Minibinder design against a Lysobacter STAS/SEC14 domain-containing protein

The target was a STAS/SEC14 domain-containing protein from Lysobacter.

Target sequence: MRSTVKVIPDTDIIELRYAGEIDFAARIAALDDLEHRYQRDGFRRVLVNYTSAWPAEEQPGMAARFLDKLTALQFPRGARIAFLNQPDAHMAASEPVAAGFGYRMRKFRERTEAIAWLLETGP

Starting binder sequence: MSFVDRLERFFAREFRERMRAARKIPDPETRRAKKKALRIDYKGLMDVIERLRREERERRRRRRRR

Predicted starting complex, target first:
Amino acid sequence: MRSTVKVIPDTDIIELRYAGEIDFAARIAALDDLEHRYQRDGFRRVLVNYTSAWPAEEQPGMAARFLDKLTALQFPRGARIAFLNQPDAHMAASEPVAAGFGYRMRKFRERTEAIAWLLETGP
Amino acid sequence: MSFVDRLERFFAREFRERMRAARKIPDPETRRAKKKALRIDYKGLMDVIERLRREERERRRRRRRR
């Protein structure tokens, strides 16, 4: 099991925690698990935790499958997605998607800062 | 410029940069394999872009009927 999905106690933050070698297939599976467990409106505050994860080698074509899944999922407008300790560069494709669908993404290196940002309220 | 246009330009730039780096790989077999993988990825990403454009046109058509 390379990912877990649970609500952080005493908050409405959903934490998606990765562990071990993570490729796009694992991330698609995690999004399927998230979708299965929660209705779309429950995705308003999500912490994507890569602290114990590292990139695996990707099979050709998997980036497109991940993008397809991510765009089909469509987080609610105004949602906040925090990435904790996300590995570099090739993950940047998620940011243009967020901009297009009206939700916000930020990267963090400190868990407490990520949680604080996720708990900020907006109109 | 639309969101889909910005996304397409992002992927096109990424593809050009990675292809440029791949052409510098000394080993011919490794170089060929990497370039092929990049083309497969890029084609797949462009297929998603086309789907997003189609969906955008559908949304505009529905709005005009109101």
């Amino acid at each position: 099991m390379r990912s877990t999905v649970k609500v952080i106690p005493d908050t409405d933050i959903i934490e998606l925690r990765y562990a071990g070698e993570i490729d796009f297939a694992a991330r698609i599976a995690a999004l399927d698990d998230l979708e299965h467990r929660y209705q779309r409106d429950g995705f308003r505050r999500v912490l994507v935790n890569y602290t114990s994860a590292w990139p695996a080698e990707e099979q050709p074509g998997m980036a497109a499958r991940f993008l397809d899944k991510l765009t089909a999922l469509q987080f609610p407008r105004g949602a906040r997605i925090a990435f904790l300790n996300q590995p570099d560069a090739h993950m940047a494709a998620s940011e243009p998607v967020a901009a297009g669908f009206g939700y916000r993404m930020r990267k963090f290196r400190e868990r407490t800062e990520a949680i604080a940002w996720l708990l900020e309220t907006g109109p | 410029m639309s969101f889909v246009d910005r996304l397409e330009r992002f992927f096109a730039r990424e593809f050009r940069e990675r292809m440029r780096a791949a052409r510098k790989i000394p080993d011919p077999e490794t170089r060929r394999a990497k370039k092929k993988a990049l083309r497969i990825d890029y084609k797949g990403l462009m297929d998603v872009i086309e789907r997003l454009r189609r969906e955008e046109r559908e949304r505009r058509r529905r709005r005009r009927r109101r």

All structures and effects on binding described here were predicted by computer, and none was measured.

1. The first round applied I40T+D41E+L52E to helix 2 of the starting binder, the initial reference. Ile40 had rested on target Pro60, Asp41 had hydrogen-bonded to the backbone of target Gly61, and Leu52 had lain against target Thr71. The variant ranked far lower and was dropped. It could not be placed reliably on the target, perhaps because two nonpolar contacts became more polar while the hydrogen-bonding side chain grew longer.

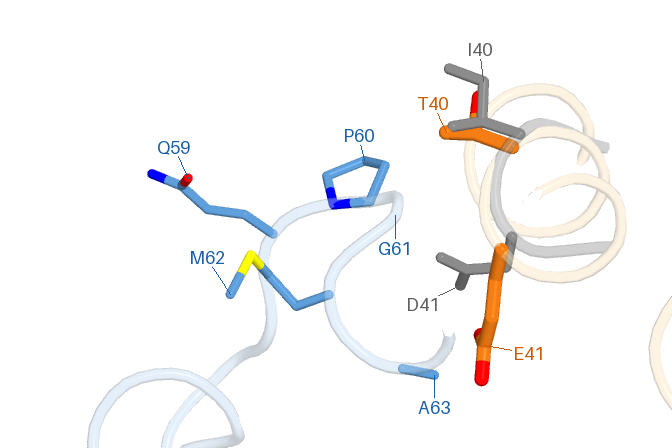
D41E and I40T overlaid on the reference pose near target Pro60 and Gly61, with old side chains gray, new ones orange and target residues blue. These views use one predicted model apiece and draw its polar contacts as dashes; some don't hold up in repeat predictions, and the text doesn't count them.

2. R18Y+A37Y+R51N involved both binder helices. Arg18 in helix 1 had grazed target His90; in helix 2, Ala37 had touched target Pro60, and Arg51 had formed a salt bridge with target Asp68 and a hydrogen bond to target Thr71. The combination was predicted to be severely damaging. No dependable complex emerged, and both crowding at Pro60 and loss of the salt bridge were plausible causes.

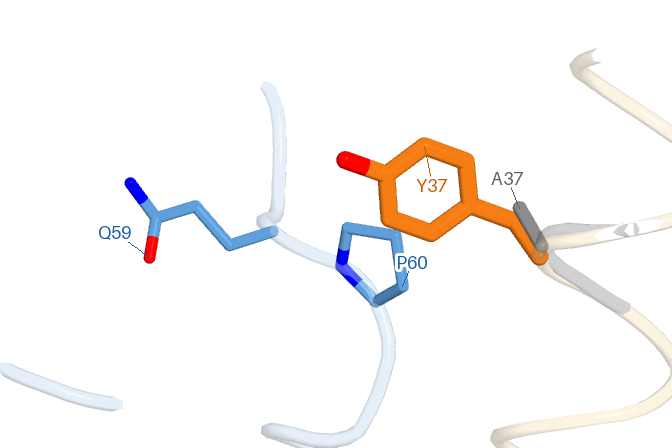
A37Y overlaid on the reference pose beside target Gln59 and Pro60.

3. R39E reversed the charge of a helix 2 residue that had no consistent contact with the target. The change was predicted to be tolerated, and the reference stayed as it was. Glu39 found no partner either, which probably explained the indifference to charge.

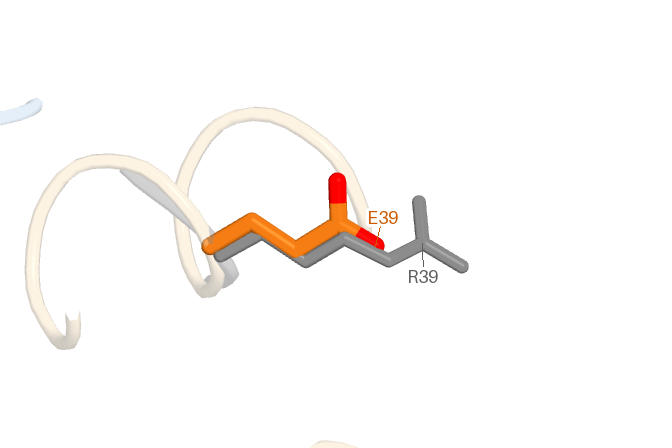
R39E, with no target residue near enough to show.

4. In F3H+L7Q+V48M, three hydrophobic binder residues were replaced. On helix 1, Phe3 had covered target Pro96, Val97 and Gly100, and Leu7 had also met Pro96; Val48 on helix 2 had touched target Leu67. This design ranked far below the reference. Its binding mode was uncertain, possibly because histidine and glutamine suited that nonpolar patch poorly, although the methionine's effect could not be separated from theirs.

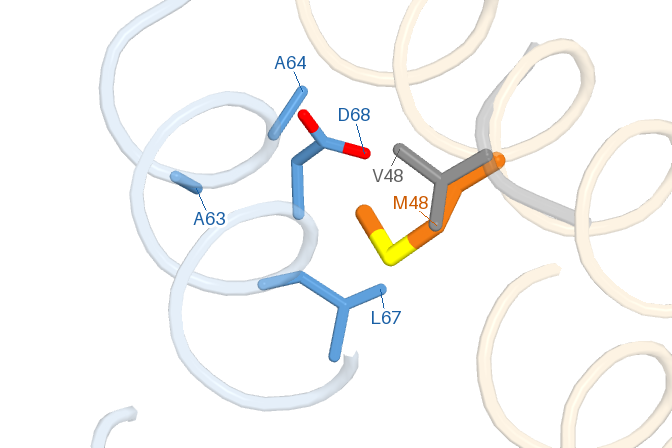
V48M overlaid on the reference pose near target Ala64, Leu67 and Asp68.

5. R18L replaced the helix 1 arginine that had only brushed target His90. It ranked higher and became the reference. Leu18 packed against both His90 and Met91 of the target, suggesting that a compact hydrophobic side chain fitted this loop better than a long, charged one.

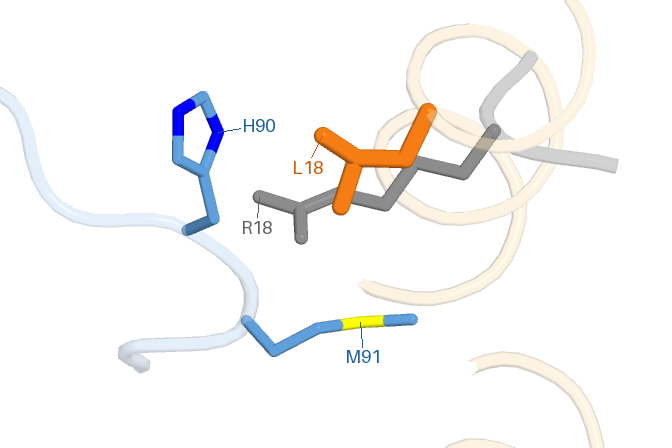
R18L beside target His90 and Met91.

6. Next came F11L+E14K+I40L. In helix 1, Phe11 had contacted target Leu67, Met91 and Ala93, and Glu14 had skimmed target His90 and Met91; Ile40 in helix 2 had sat on target Pro60. Together the changes were predicted to be strongly damaging. Leu11 kept only faint contacts and Leu40 had no steady hold on Pro60, although Lys14 leaned on Met91 and binder Arg51 gained a hydrogen bond to target Thr71. The lost hydrophobic packing probably outweighed those gains.

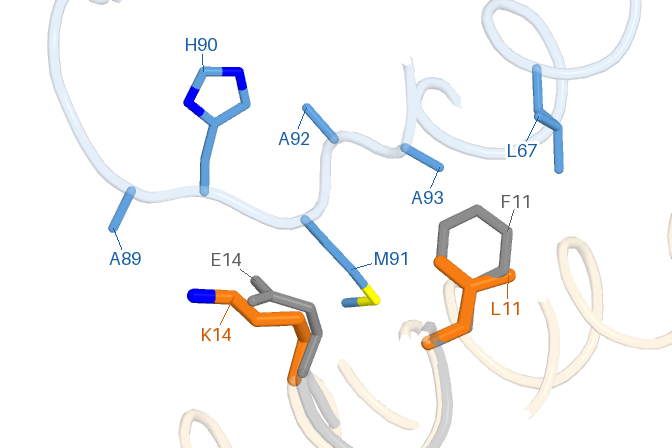
F11L and E14K near target Leu67, His90, Met91 and Ala93.

7. F3Y+R6S+D41F altered both helices. Phe3 in helix 1 had lain across target Val97, Gly100 and Phe101, nearby Arg6 had lightly touched target Ala99 and Gly100, and Asp41 in helix 2 had bonded to the backbone of target Gly61. The result ranked far lower. The modelled placement was unreliable. Phenylalanine could not have supplied the aspartate's hydrogen bond, but the other changes may also have contributed.

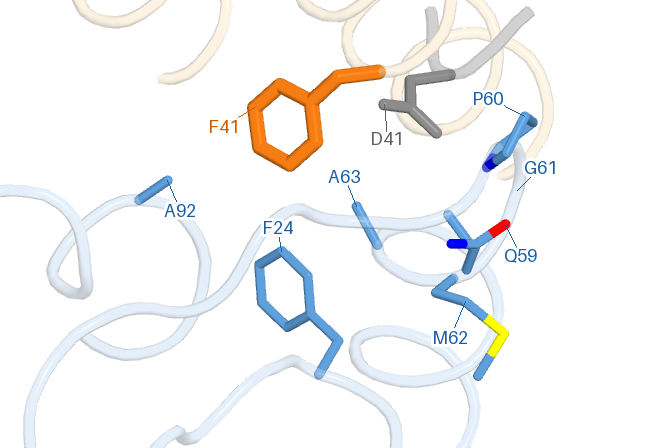
D41F among target residues including Pro60, Gly61 and Met62.

8. F3W enlarged the helix 1 aromatic residue that had covered target Val97, Gly100 and Phe101. This change was predicted to be advantageous and was carried forward with R18L. Trp3 kept the same partners, while binder Leu7 gained packing against target Val97 and binder Arg51 a hydrogen bond to target Thr71. The broader ring may have covered the nonpolar surface more fully and seated the binder better.

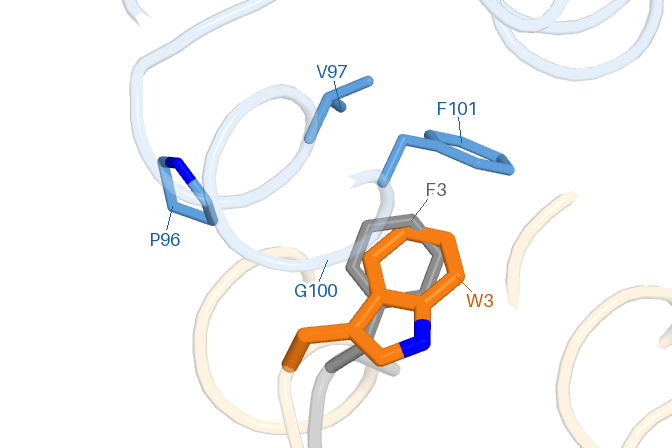
F3W against target Pro96, Val97, Gly100 and Phe101.

9. I49V shortened a helix 2 side chain that had made no lasting contact with the target. The variant ranked about level with the reference and did not replace it. Val49 also stayed out of the interface, so the missing methyl group apparently mattered little.

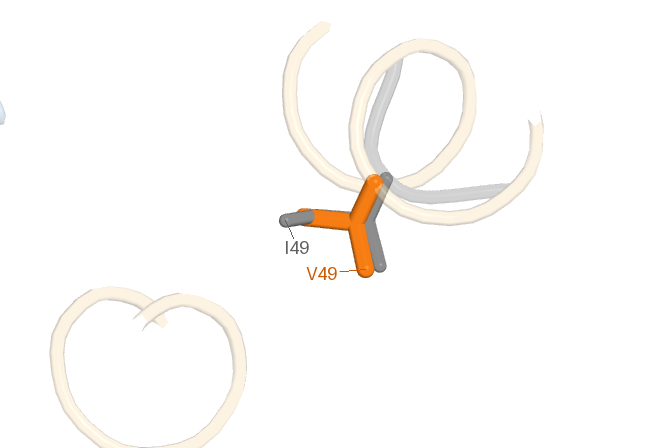
I49V, with no target residue within drawing distance.

10. E58A removed a negative charge farther along helix 2, where Glu58 had lacked a steady target partner. It was predicted to be tolerated, leaving the reference unchanged. Ala58 likewise made no regular contact, and alanine presumably preserved the helix.

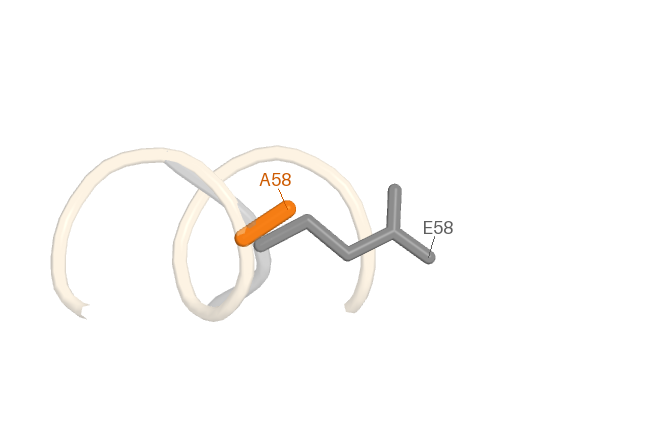
E58A, with no target residue close by.

11. E14L+L18E+I40S changed residues facing the target's loops. From helix 1, Glu14 had hydrogen-bonded to the backbone of target Met91 and Leu18 had packed against target His90 and Met91; from helix 2, Ile40 had met target Pro60. The set was predicted to be highly damaging. No trustworthy bound arrangement was found. Each change removed the chemistry behind an existing contact, so any of them could have been responsible.

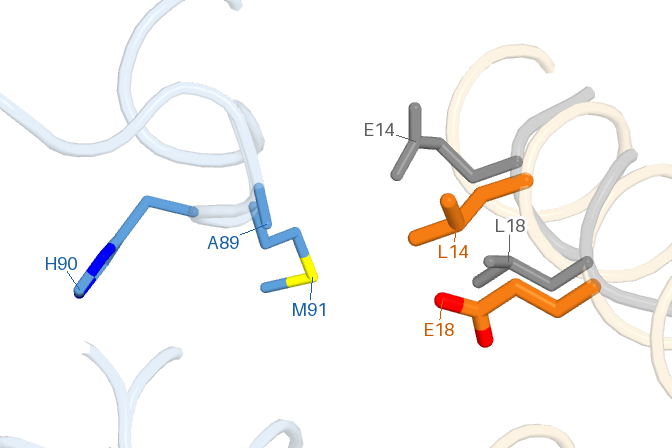
E14L and L18E near target Ala89, His90 and Met91.

12. F15Y+I40L+D41N made three conservative replacements. Phe15 in helix 1 had touched target Met91, while in helix 2 Ile40 had touched target Pro60 and Asp41 had bonded to the backbone of target Gly61. The design ranked far lower. Asn41 kept the hydrogen bond and binder Val48 picked up target Asp68, but Tyr15 and Leu40 had no steady contacts. Binder Glu14 also lost its bond to Met91, and binder Leu18 its packing there and on target His90. Release of that loop likely contributed, though no single change could be blamed.

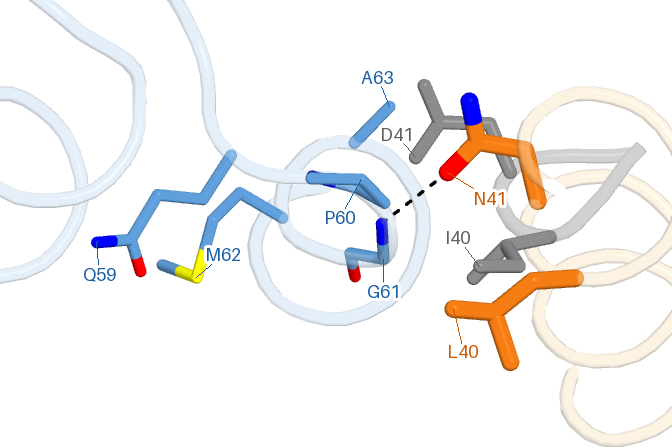
D41N and I40L beside target Pro60, Gly61 and Met62.

13. A12D put a charge on helix 1, where Ala12 had not consistently reached the target. The ranking hardly moved, and the reference was retained. Asp12 also lay outside the interface, probably leaving its charge in solvent.

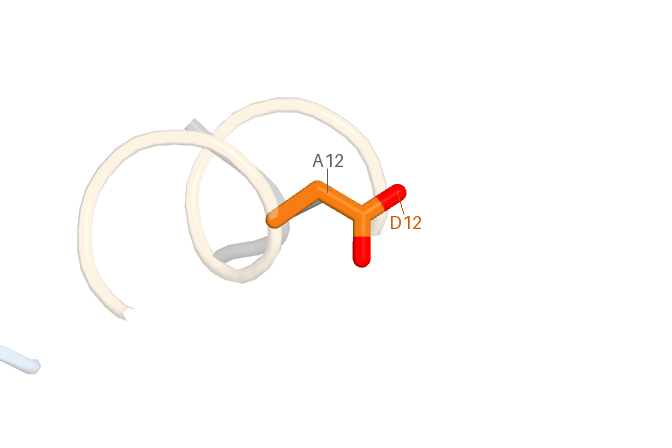
A12D, with no target residue close enough to appear.

14. W3M+L7N+F11M ran along one face of helix 1. Trp3 had contacted target Val97, Gly100 and Phe101; Leu7, target Leu67, Pro96 and Val97; and Phe11, target Leu67 and Met91. These changes were predicted to be very damaging. The binder took up no convincing position, plausibly because two rings gave way to flexible chains and a polar amide entered the hydrophobic strip between them.

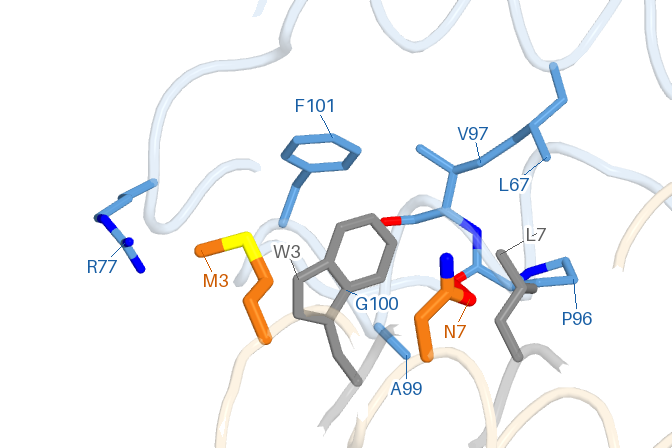
L7N and W3M near target Leu67, Pro96, Val97 and Phe101.

15. F10D+I49V+E58A combined a change at Phe10 in helix 1, which had only grazed target Ala92, with two at helix 2 positions that lacked steady contacts. The variant ranked higher, and all three changes entered the reference. Asp10 merely brushed target Pro96, but binder Trp3 gained packing on Pro96, binder Leu7 reached target Ala93, and binder Glu14 hydrogen-bonded to target His90. Since I49V and E58A had each been neutral alone, F10D was the likeliest cause, perhaps because removing a bulky ring let helix 1 settle closer.

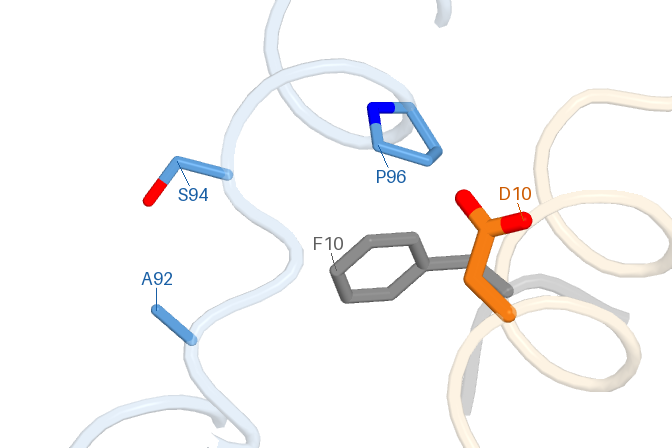
F10D near target Ala92, Ser94 and Pro96.

16. L7W placed a large ring in helix 1, where Leu7 had nestled among target Leu67, Ala93, Pro96 and Val97. It ranked far lower and was not kept. No reliable complex was predicted, suggesting that tryptophan was too bulky for the space that leucine filled.

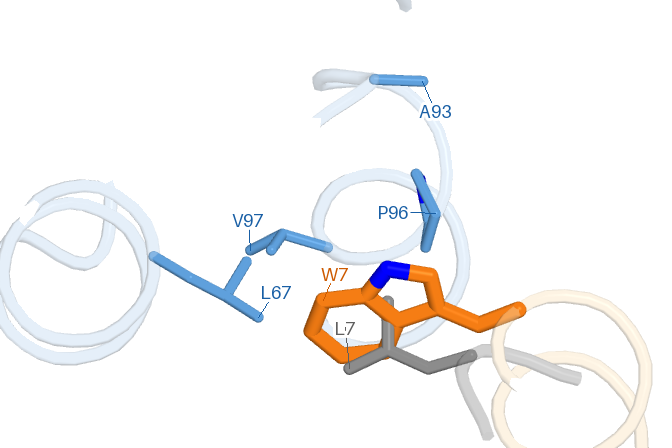
L7W among target Leu67, Ala93, Pro96 and Val97.

The best design overall came from round 15. It carried F3W+F10D+R18L+I49V+E58A, ranked far higher than the starting binder and had a confidently predicted interface.

Final binder sequence: MSWVDRLERDFAREFRELMRAARKIPDPETRRAKKKALRIDYKGLMDVVERLRREERARRRRRRRR

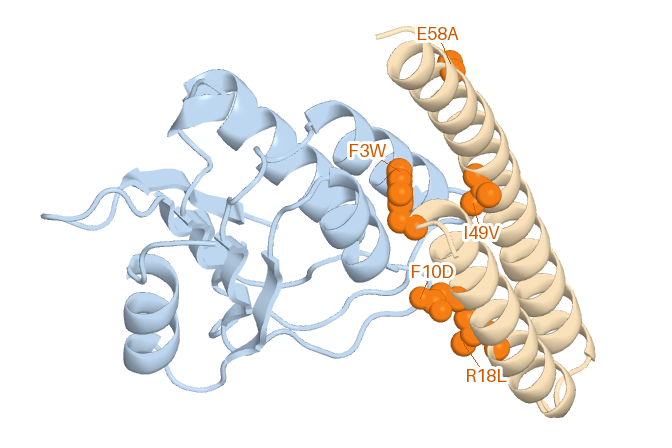
The final complex, with the target pale blue, the binder pale orange and side chains differing from the start as orange spheres.

On binder helix 1, the predictions favored a hydrophobic face with carefully sized side chains: tryptophan at position 3 over target Pro96, Val97, Gly100 and Phe101, and leucine at 7 among target Leu67, Ala93, Pro96 and Val97. Binder Phe11, Phe15 and Leu18 gathered around target Met91, while binder Glu14 hydrogen-bonded to its backbone and to target His90. Position 10 appeared to do better with aspartate than with phenylalanine.

On helix 2, the favored design kept its original contact residues: Ala37 and Ile40 on target Pro60, Asp41 bonded to the backbone of target Gly61, Leu45 and Val48 on target Leu67, Arg51 paired with target Asp68, and Leu52 on target Thr71. None of these was changed alone, so their individual importance remained uncertain.

Binder positions 12, 39, 49 and 58 tolerated the changes tried. The predictions argued against a bulky ring at position 7 and, less directly, against polar replacements in the hydrophobic contacts. Every round that changed several contact residues at once ranked far lower, even when the changes were conservative.